The target is ubiquinone biosynthesis accessory factor UbiT, from Gammaproteobacteria.

Target sequence: MQSPFRLRHRAIESLPNLMKLNLKMMPFFMQKAVGERLLNQFFSDAIQDDELYFLEDKVMAILVKDLDYLLNITVQNGRISLLPLTAKADVTLSANHDDLVYMMTRFEDPDTLFFKRKLKIEGETALGLEAKNWLDSMELDILPNWCKTPLMQYAHELKRIEASLPESTAVLTP

Starting minibinder: METEEEREERRRELRLLIRLARFVFEFPYRIFKGVVEDEGDEELEEALRAYKRRFERLIRRLEREVERE

The two are predicted to dock like this:
Amino acid sequence: MQSPFRLRHRAIESLPNLMKLNLKMMPFFMQKAVGERLLNQFFSDAIQDDELYFLEDKVMAILVKDLDYLLNITVQNGRISLLPLTAKADVTLSANHDDLVYMMTRFEDPDTLFFKRKLKIEGETALGLEAKNWLDSMELDILPNWCKTPLMQYAHELKRIEASLPESTAVLTP
Amino acid sequence: METEEEREERRRELRLLIRLARFVFEFPYRIFKGVVEDEGDEELEEALRAYKRRFERLIRRLEREVERE
């Protein structure tokens, strides 16, 4: 009944569950402190150049669907702030975690992900347009090498895992 | 051939799961450690240590699964 090939697929399918568990092991106040420090470092030039003005006193939610994870982002007093889950979002960007990794590492561009409906922006129309324009204009070399190198390695591993999965299994799904 | 061959494959998949779990938890830990050490916040340092302990507990559980099959 159960075949050996199902065990390999189960190991690969466990990756999102491991990431969900990892996120639950970190309290929000730690995620906030680290996330704000990193985001303000990465986007300091963008903030200085007033590229994130559309987030002043607005909330953008980033929903990582396969991880059931919601991150609420705003800009307050020229700084990126992370808000708790109770915040009300004005615009929501949603995707699965692997597609976000592919976007961040330039394996996929945002327009392709939007066209394939792998990346969606919903909410206030004007804010949605501003968010899309920002994603299209973002210089993805903002990441320092100590972040970029492991992220690139992860993207390569994700692509290798996708290539090793049977194409016929996806086709046979009713 | 359900017995020995299937047990060997299950052990290989469990070892793969352990490697994935280590990557998933250790990579963010190294990033967080760098930021937390720069901040010097005692509450953040305690949270980081608690996170590390929970991860190590998970890995020990998975390793025991490999030993039991």
């Amino acid at each position: 009944m159960q075949s050996p090939f199902r065990l390999r697929h189960r190991a690969i399918e466990s990756l999102p569950n491991l990431m969900k568990l990892n996120l639950k092991m970190m309290p929000f106040f730690m995620q906030k402190a680290v996330g704000e420090r990193l985001l303000n470092q990465f986007f300091s030039d963008a903030i200085q150049d007033d590229e994130l003005y559309f987030l002043e006193d607005k909330v953008m939610a980033i929903l990582v669907k396969d991880l059931d994870y919601l991150l609420n982002i705003t800009v307050q007093n020229g700084r990126i702030s992370l808000l708790p889950l109770t915040a009300k979002a004005d615009v929501t960007l949603s995707a699965n975690h692997d597609d976000l990794v592919y976007m961040m590492t330039r394996f996929e561009d945002p327009d392709t992900l939007f066209f394939k409906r792998k990346l969606k922006i919903e909410g206030e129309t004007a804010l949605g347009l501003e968010a899309k324009n920002w994603l299209d204009s973002m210089e993805l070399d903002i990441l320092p090498n100590w972040c970029k190198t492991p992220l690139m390695q992860y993207a390569h591993e994700l692509k290798r895992i996708e290539a090793s999965l049977p194409e016929s299994t996806a086709v046979l799904t009713p | 051939m359900e017995t020995e061959e299937e047990r060997e494959e299950r052990r290989r998949e469990l070892r793969l799961l352990i490697r994935l779990a280590r990557f998933v938890f250790e990579f963010p830990y190294r990033i967080f450690k760098g930021v937390v050490e720069d901040e010097g916040d005692e509450e953040l340092e305690e949270a980081l240590r608690a996170y590390k302990r929970r991860f190590e507990r998970l890995i020990r559980r998975l390793e025991r699964e490999v030993e039991r099959e």

Every structure and effect described here is predicted by computation rather than measured.

## Mutant 1: V24W

Q: True or false: V24W is predicted to boost the binder's affinity for UbiT.

A: False; predicted affinity stays about level, and the starting design is retained. Val24, in the binder's first helix, rests against target Leu18, Met19 and Asn22. Tryptophan gives up Leu18 but reaches target Tyr154 and hydrogen-bonds to it, while binder Phe25 loses target Leu21 and Asn22. The gains and losses may cancel.

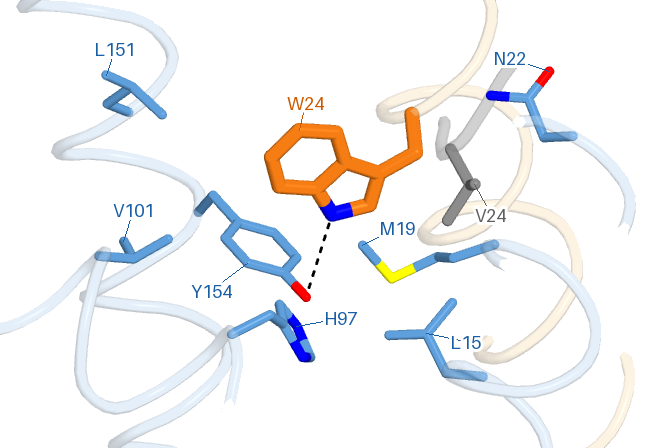
V24W near target Met19, Asn22 and Tyr154, with the old side chain gray, the new one orange and target residues blue. In every panel, a dashed line is a polar contact in that particular model; only those that persist from model to model count as bonds in the text.

## Mutant 2: F25H

Q: Does F25H reduce predicted binding?

A: No, predicted binding increases, and this becomes the best design so far. Binder Phe25, in the first helix, lies against target Leu21, Asn22 and Met25, whereas histidine only grazes Asn22. Meanwhile, binder Phe23 meets target Glu157, and binder Val24 gains a backbone hydrogen bond to target Asn22. A smaller, polar ring may help the helix settle beside that asparagine.

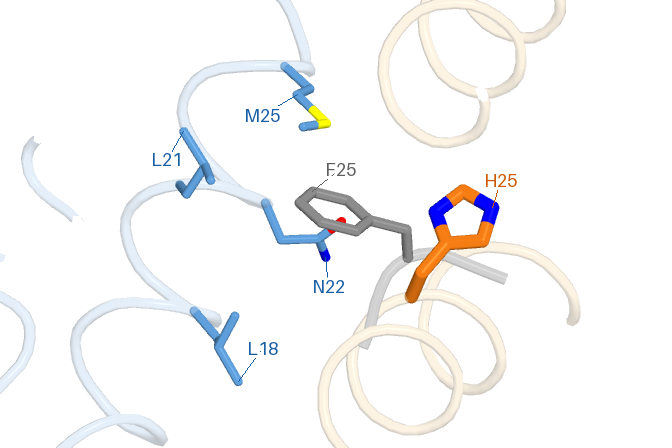
F25H beside target Leu18, Leu21, Asn22 and Met25.

## Mutant 3: F27I

Q: Where does F27I stand relative to the best design so far in modelled binding?

A: About level, so it is not kept. Phe27, in the binder's first helix, contacts target Pro150, Leu151 and Tyr154. Isoleucine holds Pro150 and Tyr154 and trades Leu151 for Gln153, suggesting that this patch accepts a hydrophobic side chain without an aromatic ring.

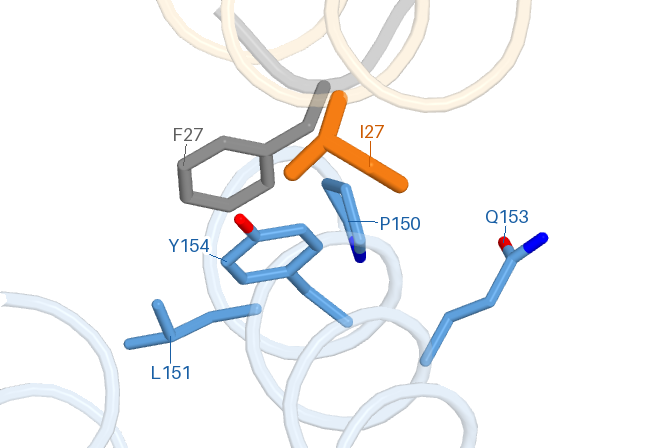
F27I with target Pro150, Leu151, Gln153 and Tyr154.

## Mutant 4: L58F

Q: Which predicted bin does L58F belong in: stronger binder, weaker binder or no change?

A: Stronger binder, by prediction, and L58F is carried forward with F25H. Leu58, in the binder's second helix, touches target Leu21 and Met25. Phenylalanine keeps these and extends to Leu18. Fuller coverage of this hydrophobic patch plausibly outweighs the loss of the backbone hydrogen bond between binder Val24 and target Asn22.

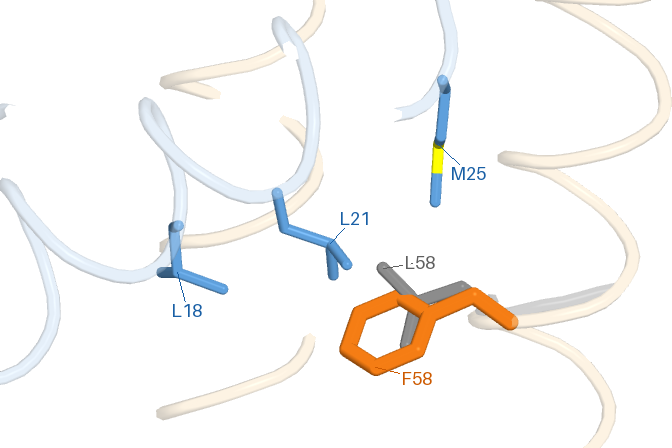
L58F near target Leu18, Leu21 and Met25.

## Mutant 5: E9Q

Q: True or false: E9Q raises computed affinity.

A: False; computed affinity is about the same, and the mutation is dropped. Glu9, early in the binder's first helix, only brushes target Gln2 and Leu7, and glutamine just skims Leu7. Binder Phe23 also loses target Leu15. The charge at this peripheral position seems to matter little.

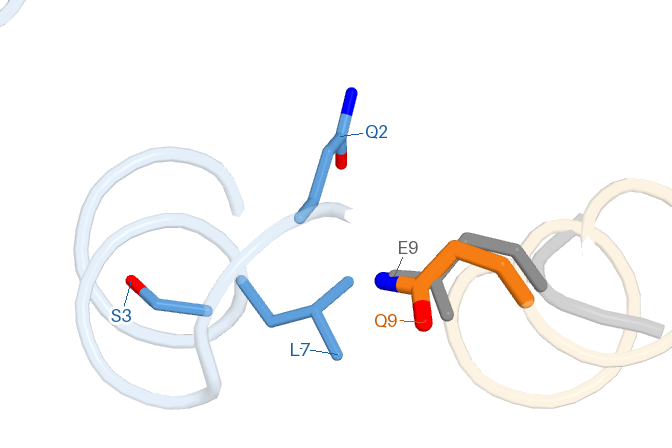
E9Q beside target Gln2, Ser3 and Leu7.

## Mutant 6: F27V

Q: Is F27V expected to reduce binding?

A: No, predicted binding holds, and the best design so far keeps Phe27. That ring now meets target Met19, Pro150, Leu151 and Tyr154, while valine reaches only Pro150 and Tyr154. As with isoleucine, hydrophobic contact with these last two appears sufficient.

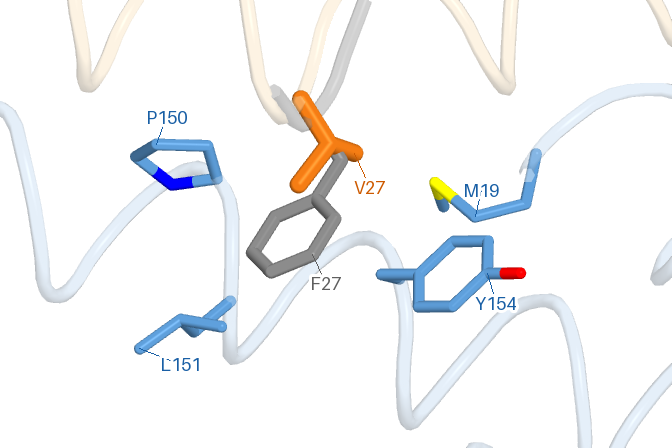
F27V with target Met19, Pro150, Leu151 and Tyr154.

## Mutant 7: H25L

Q: In predicted binding, where does H25L stand against the best design so far?

A: Far behind, so the binder keeps His25. In the current design, this histidine hydrogen-bonds to target Asn22. Leucine's side chain cannot do so and finds no steady partner on the target. Binder Phe23 also loses target Leu15 and Glu157, and binder Phe27 loses target Tyr154, although binder Ile31 gains target Trp146. The mutation may disturb how the first helix sits.

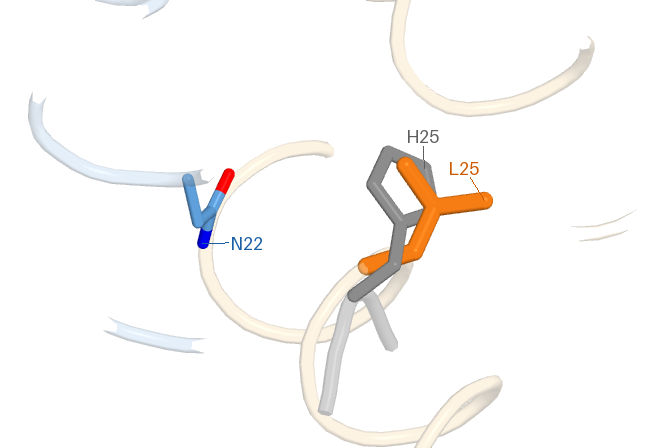
H25L near target Asn22.

## Mutant 8: Y51H

Q: Sort Y51H by its modelled effect: stronger binder, weaker binder or no change.

A: A much weaker binder in the model, and it is discarded. Tyr51, in the binder's second helix, hydrogen-bonds to target Asn22 and nestles against Asn22, Met25 and Met26. Histidine makes the same contacts, so they do not explain the drop. Tyrosine's larger, more hydrophobic ring may fit better against the methionines.

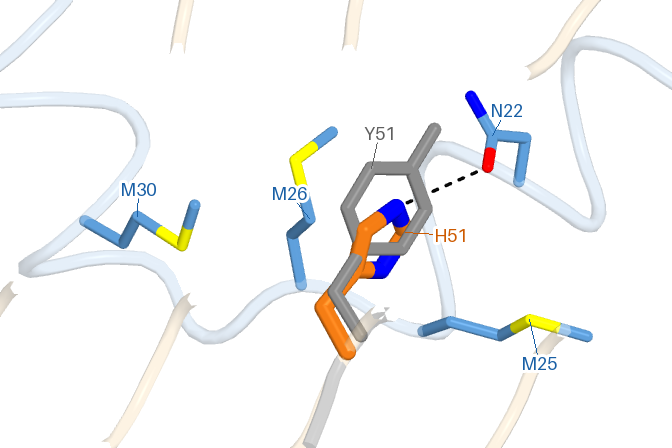
Y51H among target Asn22, Met25, Met26 and Met30.

## Mutant 9: E13Q

Q: True or false: E13Q would boost predicted affinity.

A: False; predicted affinity stays about level, so the binder retains Glu13. This first-helix residue forms a salt bridge with target Arg10. Neutral glutamine loses it and leans on target Leu7, as does binder Arg12. Either the salt bridge contributes little or the new contacts make up for it.

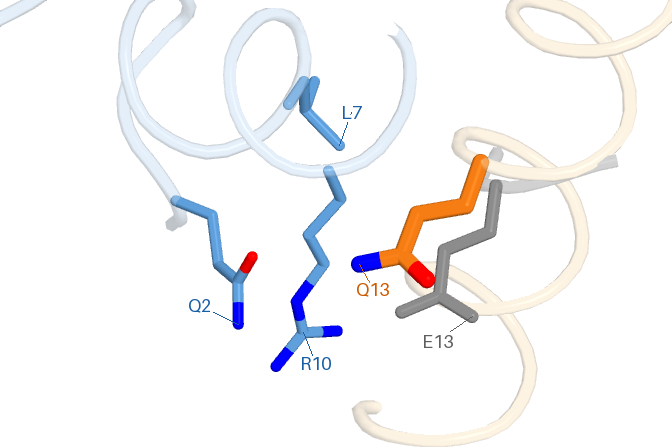
E13Q with target Gln2, Leu7 and Arg10.

## Mutant 10: F32I

Q: Does F32I weaken computed binding?

A: No, computed binding holds, but the mutation is not adopted. Phe32, in the binder's first helix, sits against target Met26, Met30, Gln31 and Val34. Isoleucine loses only Gln31. Keeping the hydrophobic partners probably preserves what matters here.

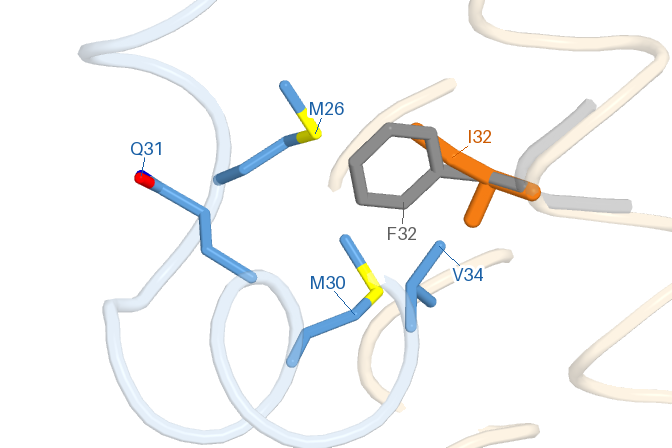
F32I near target Met26, Met30, Gln31 and Val34.

## Mutant 11: L48M

Q: How does L48M compare with the best design so far in expected binding?

A: Roughly level, so the binder keeps Leu48. This second-helix leucine hardly reaches target Met30, while the longer, flexible methionine makes firmer contact. That brings no clear benefit, perhaps because other binder residues already cover Met30.

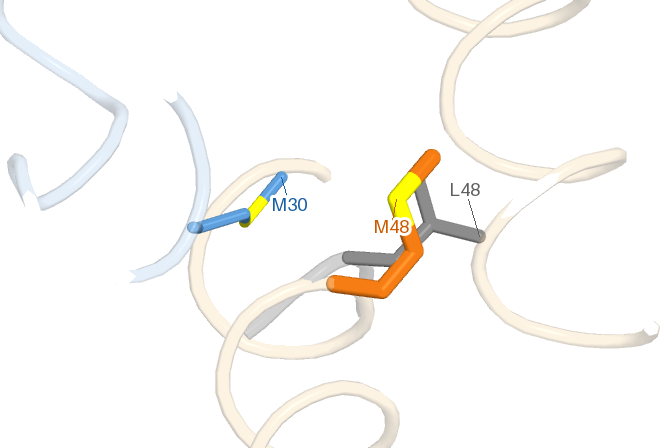
L48M beside target Met30.

## Mutant 12: H25N

Q: Is H25N predicted to give a stronger binder, a weaker binder or no change?

A: A far weaker binder is predicted, and His25 stays. Asparagine preserves the hydrogen bond to target Asn22, and the only contact lost is between binder Val35 and target Leu38, which hardly explains so large a fall. The hydrogen bond alone seems insufficient. Since phenylalanine and leucine also trail histidine, its combination of ring shape, size and polarity may be what counts.

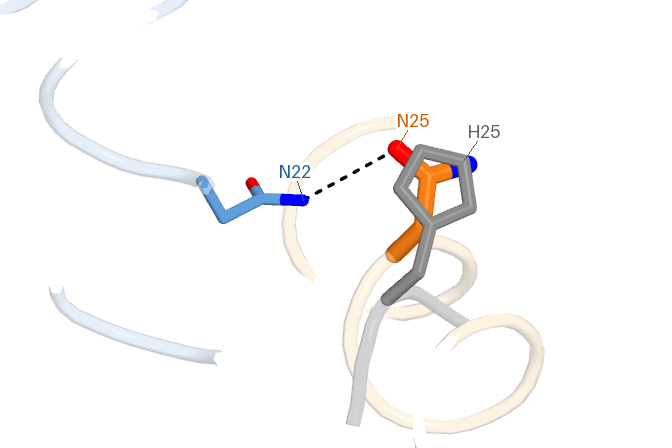
H25N next to target Asn22.

## Mutant 13: G34E

Q: True or false: G34E increases modelled affinity.

A: False; modelled affinity is about unchanged, and the mutation is set aside. Gly34, in the binder's first helix, makes only glancing contact with target Trp146. Glutamate supplies a side chain that lies against the ring, but a charged residue may gain little from this largely nonpolar partner.

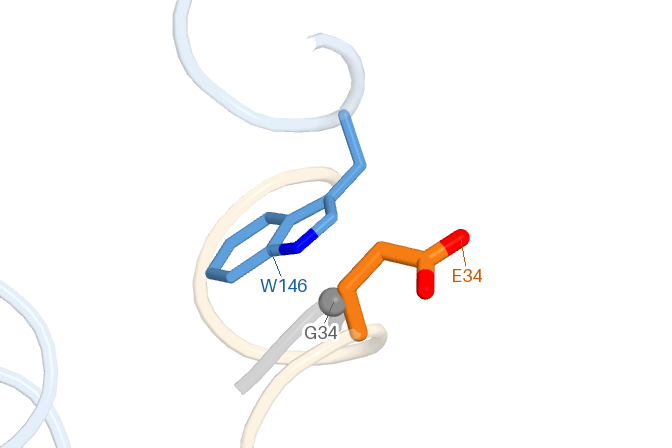
G34E beside target Trp146.

## Mutant 14: P28F

Q: Does P28F lower predicted binding?

A: No, predicted binding rises, and P28F joins F25H and L58F. Pro28, within the binder's first helix, touches only target Met19. Phenylalanine spreads across target Met19, Asn22, Leu23 and Met26. It probably fills space that proline leaves open, and removing a proline may also steady the helix. The gain comes even though binder His25 loses its hydrogen bond to target Asn22.

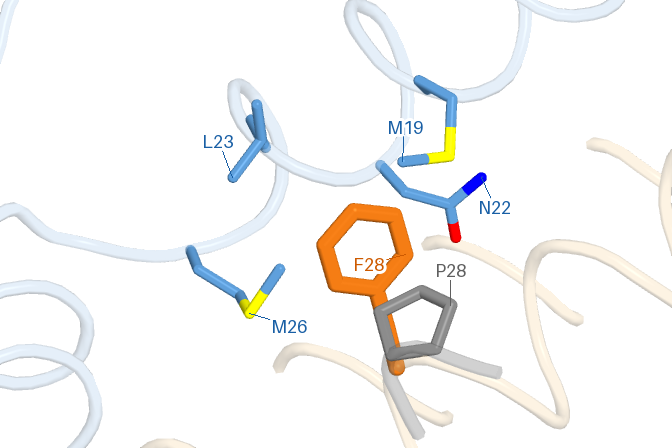
P28F among target Met19, Asn22, Leu23 and Met26.

## Mutant 15: E6W

Q: Where does E6W fall relative to the best design so far in computed binding?

A: About level, and it is not kept. Neither glutamate nor tryptophan at binder position 6, near the start of the first helix, makes lasting contact with the target. A large hydrophobic side chain seems to add nothing without a partner.

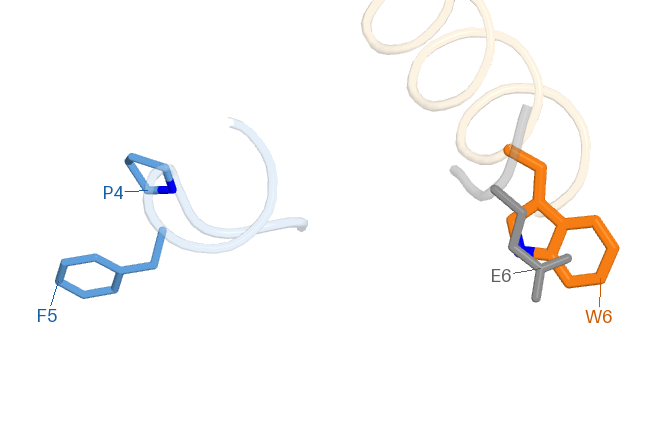
E6W with target Pro4 and Phe5.

## What UbiT wants from a binder

The best design overall is F25H/P28F/L58F. It is predicted to bind far better than the starting design, and its interface is modelled with confidence.

Final sequence: METEEEREERRRELRLLIRLARFVHEFFYRIFKGVVEDEGDEELEEALRAYKRRFERFIRRLEREVERE

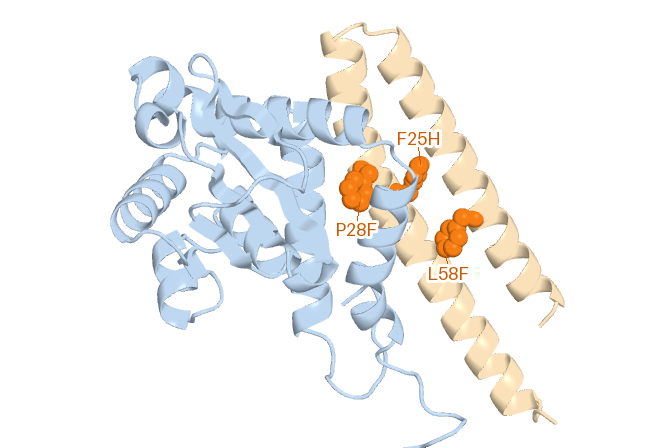
The final complex, with the target pale blue, the binder pale orange and the F25H/P28F/L58F side chains as orange spheres.

The predictions favor broad hydrophobic coverage of the target's leucine- and methionine-rich surface from Leu18 to Met30. Phenylalanine suits binder position 28, against target Met19, Leu23 and Met26, and position 58, against target Leu21 and Met25. Near target Asn22, the preferences are specific: histidine at binder position 25, and tyrosine rather than histidine at 51.

Binder position 27, facing target Pro150 and Tyr154, and position 32, facing target Met26, Met30 and Val34, accept smaller hydrophobic side chains. In the final model, binder Ile31, Val35, Leu44 and Ala47 extend the nonpolar interface, and binder Asp38 and Glu39 form salt bridges with target Arg37, though no mutant tests these.

The predictions argue against leucine or asparagine at binder position 25 and histidine at 51, and against assuming that a preserved hydrogen bond makes a mutation safe. The mutations tried at binder positions 6, 9, 13, 34 and 48 offer no clear predicted gain, even when they add a contact.